Designing a small binder for a WGR domain

A tyrosine stands on a strand of this target, a WGR domain-containing protein from Rhodospirillales, with hydrophobic side chains on one hand and arginines and a lysine on the other. A 75-residue minibinder was modelled against this surface and mutated step by step. All structures and binding effects here came from computation, and none was measured.

The target: MQSELRVRLEAVDASRNVHRGYLVQAGRDLFGSWTVQVRYGRIGSPHGAVLNVYAGSEERARRAVMSALRKRMSSPKRIGVPYVVVEAVLPPGDGADAWLPEGMARP

The starting binder: NEEEEDLAEDPNEIISDEEFERIKRKAARAHAKFARLKAAGASKAAIQKTDRRIDRLIVRKFRWQDHQYEERGFQ

Predicted complex (target, then binder):
Amino acid sequence: MQSELRVRLEAVDASRNVHRGYLVQAGRDLFGSWTVQVRYGRIGSPHGAVLNVYAGSEERARRAVMSALRKRMSSPKRIGVPYVVVEAVLPPGDGADAWLPEGMARP
Amino acid sequence: NEEEEDLAEDPNEIISDEEFERIKRKAARAHAKFARLKAAGASKAAIQKTDRRIDRLIVRKFRWQDHQYEERGFQ
């Protein structure tokens, strides 16, 4: 199954031992229904957590992705380390910008 | 009443464990209502209204889960 959206973020501050990875993927299943998957983990580790969200609709999937990404934009205030986008693959077409929060830097 | 909480789209909303349990129950009821409306041949508008409620509950449930990872350190 090929994801239609993939956004990878990293928050790194080696002096404080912060090496957080965050991966958001979204795409349609065989029935055309949208799903969203989020992976959390330490960069370079095979361990982590995976959350799966059955969204059903594109609108619901977009809201979930937007919520996840906007929360990471607040990371300097919350954890003292910014998340940086290190990979962004967006669905083709005129709606691609609707998947990213305003002001989120691309790689 | 089915008065809905405004989904302010605040990604930093902190949802308590108690509210998360309420959200799960509300979601179960909303899914059941959706199924009943479909089986009864209810109007498209009534079905869509329930579907939108489910949407909001799913996003809030996700927000709680996402917060747990960051606060409780699933690293």

The binder's third helix made most of the initial contacts, helped by an earlier loop. Every mutation below was in the binder, and each variant was built on the running best, initially the starting design.

The first variant combined N12Y and E70R. N12 had hydrogen-bonded to target S74, and E70 had formed salt bridges with target R72 and R78. The predicted outcome was a large loss of binding, with no reliable pose. An arginine facing two arginines would plausibly be repelled, though N12Y may have contributed.

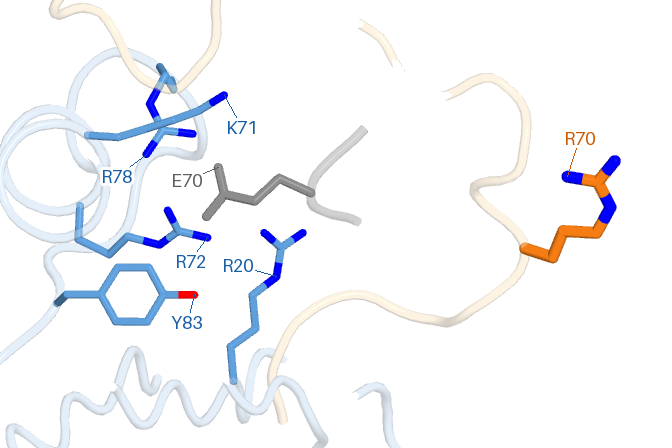
E70R, overlaid on the earlier pose near target R72 and R78, with the old side chain gray, the new one orange and target residues blue. Dashes in these pictures mark polar contacts in a single prediction; some don't hold up in repeat predictions, and the text doesn't count them.

D66I replaced an aspartate that hydrogen-bonded to target Y22 and Y40, lay against Y40 and paired with R72. Versus the running best, it was predicted to bind far worse, and its placement was uncertain. Isoleucine can make neither hydrogen bonds nor salt bridges with its side chain, which probably explains the cost.

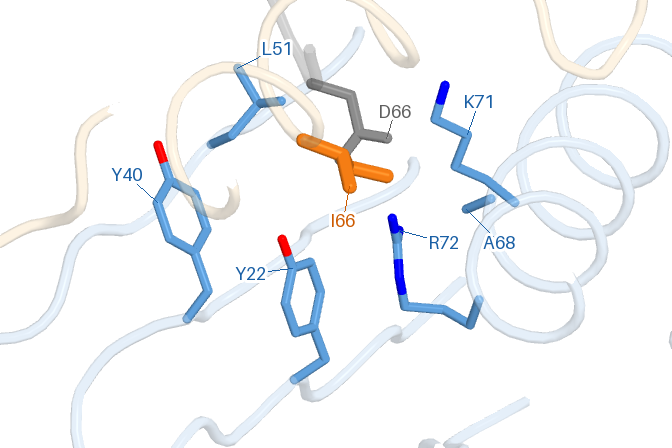
D66I beside target Y22, Y40 and R72.

Next, D66Y changed the same aspartate, along with E9Q at a loop residue that only grazed target R63. This was likely a much poorer binder, again without a dependable pose. Tyrosine has a hydroxyl but is bulky and uncharged, so both substitutions at 66 were consistent with a need for a compact acid.

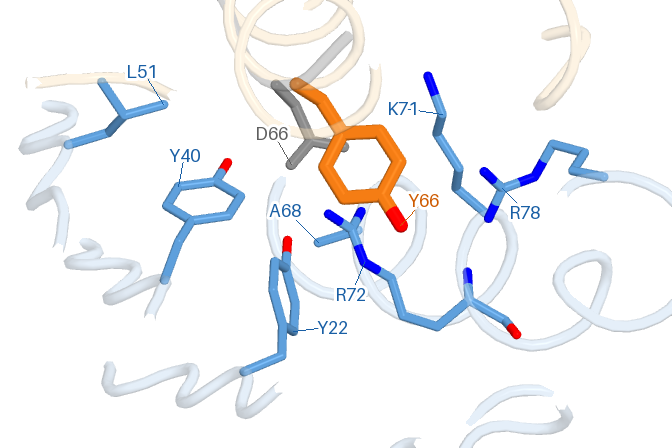
D66Y, overlaid on the earlier pose, among target Y22, Y40 and R72.

L7A altered a residue with no lasting target contact, while E70Q changed the partner of target R72 and R78. The pair weakened the predicted association and left the pose unresolved. Glutamine keeps roughly the shape of glutamate, which suggested that charge mattered, although L7A was not tested separately.

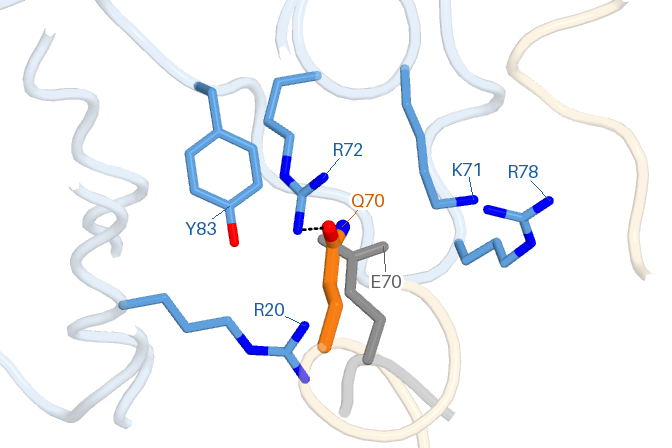
E70Q near target R72 and R78.

E9D shortened the residue skimming target R63, and D55R replaced an aspartate that rested on target R60 and formed a salt bridge with it. Together they sharply reduced predicted binding, and no convincing pose emerged. Repulsion between the new arginine and target R60 was a plausible cause.

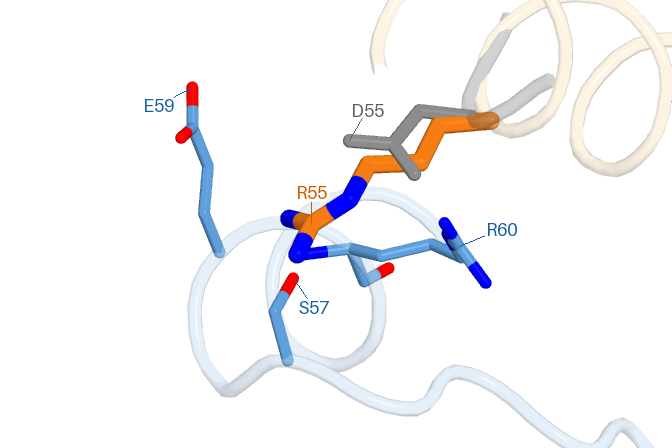
D55R, overlaid on the earlier pose, with target E59 and R60.

E9K reversed the charge near target R63, and F62W enlarged a ring nestled among target V38, L51, V53, A64 and A68. The computed outcome was a loss, with the binder's position uncertain. Tryptophan may have been too large for that patch, or the lysine unwelcome near an arginine.

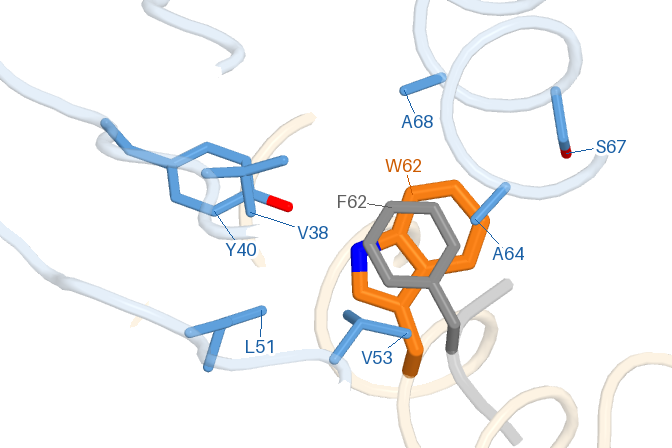
F62W against target V38, L51, V53, A64 and A68.

N12E and E70W revisited the partners of target S74 and of target R72 and R78. This variant was expected to bind far worse than the running best and gave no trustworthy pose. Every variant that removed the acid at 70 had lost ground, though each carried a second mutation.

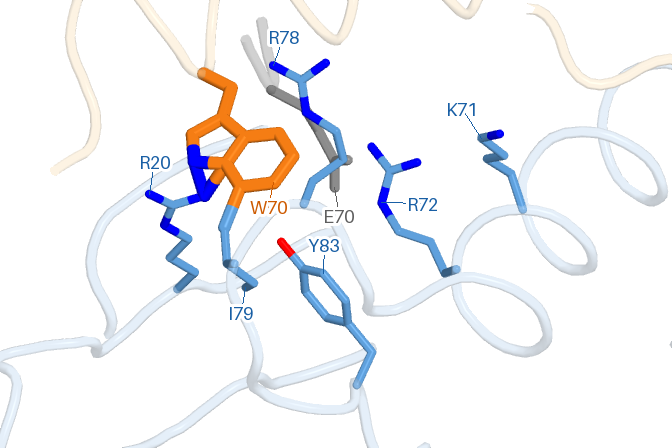
E70W near target R72, R78 and I79.

I58W replaced an isoleucine that touched only target R60. It was likely a much better binder, and it became the running best. The tryptophan reached target V53, A55 and A64 as well as R60, probably helping by covering more nonpolar surface. Elsewhere, binder E70 gained a salt bridge to target K71, while binder D51 lost its bridge to target R60.

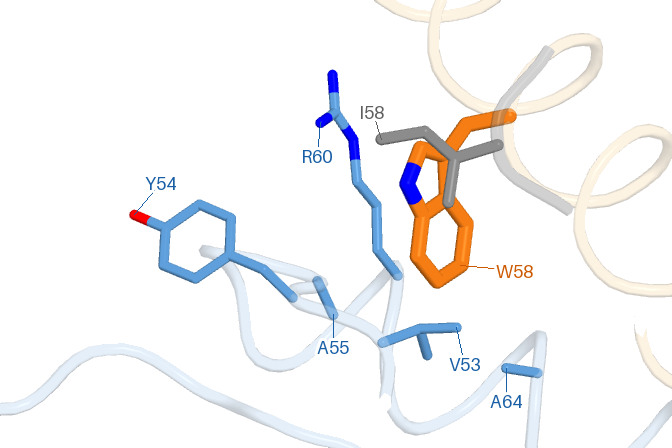
I58W with target V53, A55, R60 and A64.

P11E changed a loop proline lying against target R70 and K71. It left the predicted association about the same and was not kept. The glutamate formed a salt bridge with R70 but no longer touched K71, perhaps an even trade.

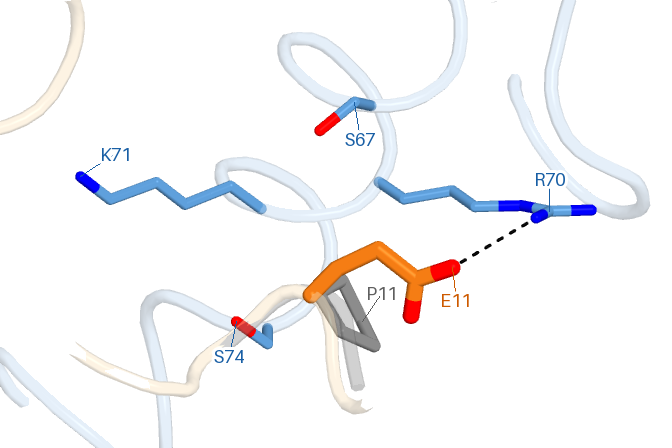
P11E near target R70 and K71.

P11A trimmed the same proline. It did not appreciably alter predicted binding either, and was set aside. Alanine kept only the contact with target R70, suggesting that this position tolerated quite different side chains.

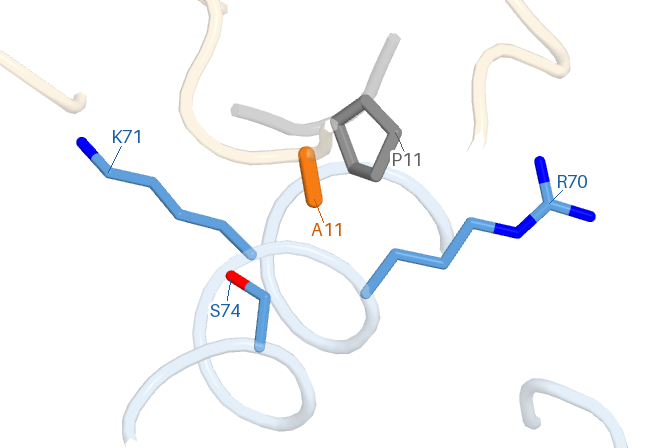
P11A beside target R70 and K71.

E9D returned, this time with Q65F. In the running best, E9 formed a salt bridge with target R70, and Q65 leaned on target L51. The predicted outcome was an improvement, and both mutations were carried forward. D9 kept the bridge, F65 stayed on L51, and binder D55 gained contact with target R63. Phenylalanine should suit a leucine neighbor better than glutamine does, but the credit belonged to the pair.

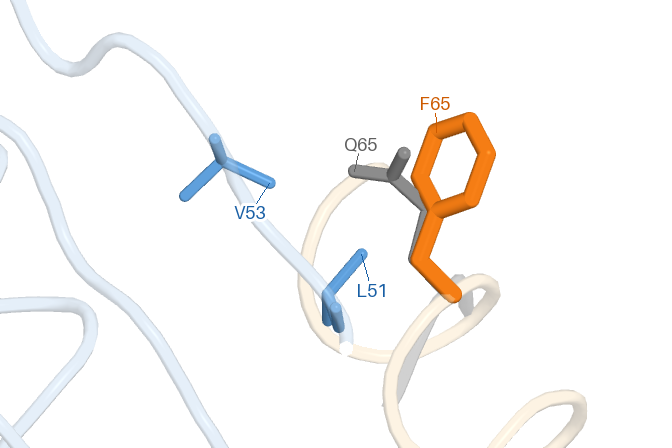
Q65F next to target L51 and V53.

F62L and Y69N removed two rings, the first from the patch around target V38 and A64, the second from target Y40, A49, V50 and L51. Versus the running best, the variant was predicted to bind worse. The pose shifted, leaving L62 on target S67 and A68 and N69 on Y40 alone. Binder F20 and H31 found new contacts, but these apparently did not make up for the lost aromatic packing.

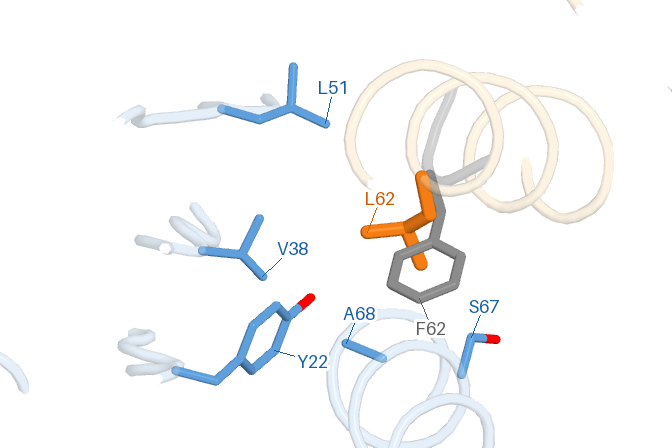
F62L with target V38, L51, S67 and A68, the old binder overlaid on the new pose.

D9E and N12I changed the loop residues that bridged to target R70 and hydrogen-bonded to target S74. The result was likely a far poorer binder. I12 touched R70, but both polar links vanished and binder P11 came off the target. The loop may have been dislodged, though the contacts did not show which mutation was responsible.

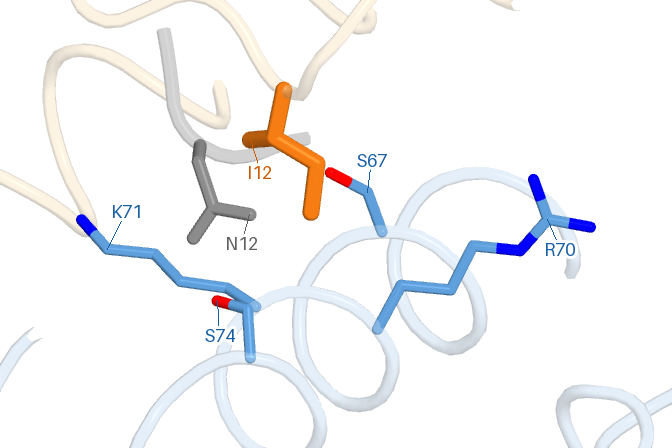
N12I near target R70 and S74.

D55Y replaced the acid touching target R60 and R63, while W58K replaced the ring on target V53, A55, R60 and A64. They weakened the modelled association. In a shifted pose, Y55 lay on target Y54 and R60, K58 made no stable contact, and binder F62 lost target A64 and A68. Giving up both a salt bridge and a hydrophobic contact beside arginines was the likely problem.

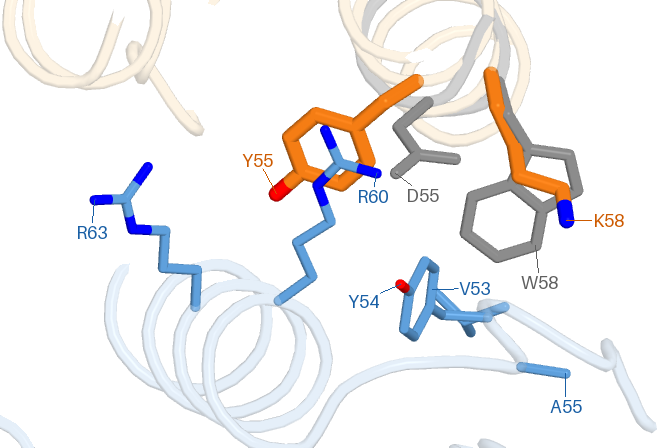
D55Y and W58K near target V53, Y54, R60 and R63, the old binder overlaid on the new pose.

L7D put a charge on a first-helix residue that had no persistent target contact. Predicted binding was essentially unchanged, and the mutation was not retained. The aspartate also stayed clear of the target, which probably explained the indifference.

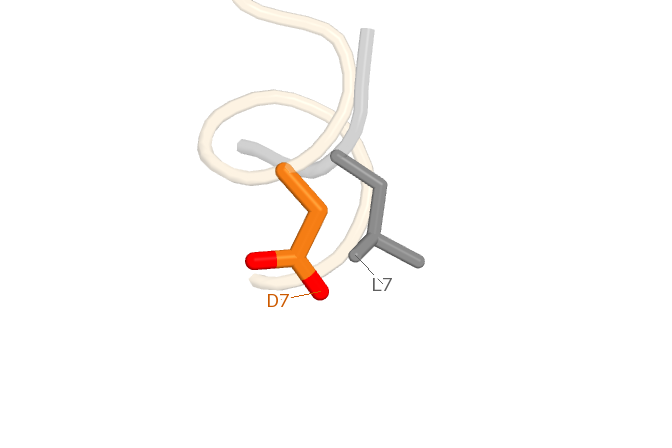
L7D, with no target residue close enough to be drawn.

A8E changed a loop residue without a regular target partner, and W58I restored isoleucine in place of the ring on target V53, A55, R60 and A64. The computed outcome was an improvement, giving a new running best. E8 made no steady contact, and I58 touched just V53 and R60. The pose shifted: binder P11 left the target, binder F20 met target L51, and binder H31 hydrogen-bonded to the backbone of target Y54. The contacts did not fully explain the gain, but tryptophan's earlier advantage seemed to depend on the surrounding sequence and pose.

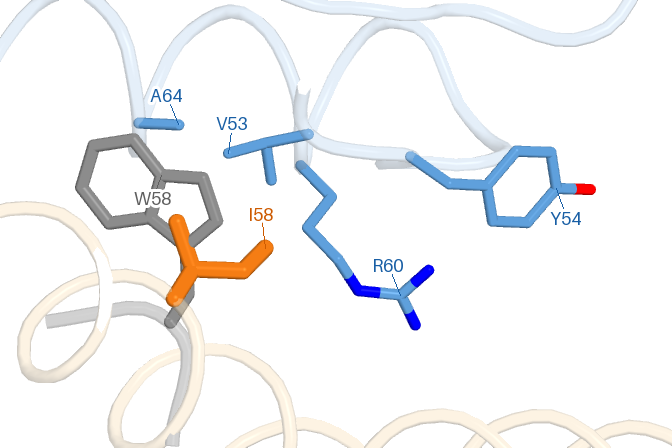
W58I with target V53, R60 and A64, the old binder overlaid on the new pose.

That variant was the best overall. It carried A8E, E9D and Q65F relative to the start, was predicted to bind far better, and had a confidently modelled interface.

Its sequence: NEEEEDLEDDPNEIISDEEFERIKRKAARAHAKFARLKAAGASKAAIQKTDRRIDRLIVRKFRWFDHQYEERGFQ

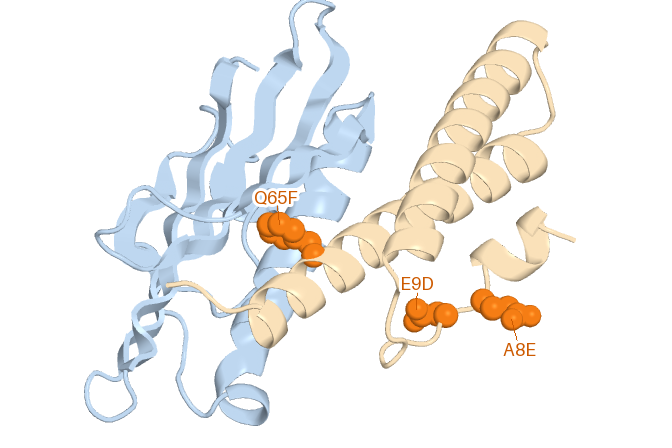
The final complex, with the target pale blue, the binder pale orange and side chains that differ from the start as orange spheres.

For this target, the predictions favored an aromatic center flanked by acids. Binder F62 covered target V38, L51, V53, A64 and A68, while binder F65 spread from target L51 to Y40, and binder Y69 lay on target R20 and Y40. Position 58 favored a hydrophobic side chain, either isoleucine or tryptophan depending on context. Binder F20, H31 and F74 extended the final interface, though they were never mutated.

Around that center, binder D66 hydrogen-bonded to target Y40 and paired with K71 and R72, and it had the clearest support from a single mutation. Binder E70 met target R78, and binder D51 and D55 faced the target's R60 and R63 pair. Positions 7 and 11 appeared tolerant. The predictions argued against losing the acid at 66 and, on the evidence of paired mutations, against losing those at 55 and 70, placing positive charges near the target's arginines, or resizing the ring at 62.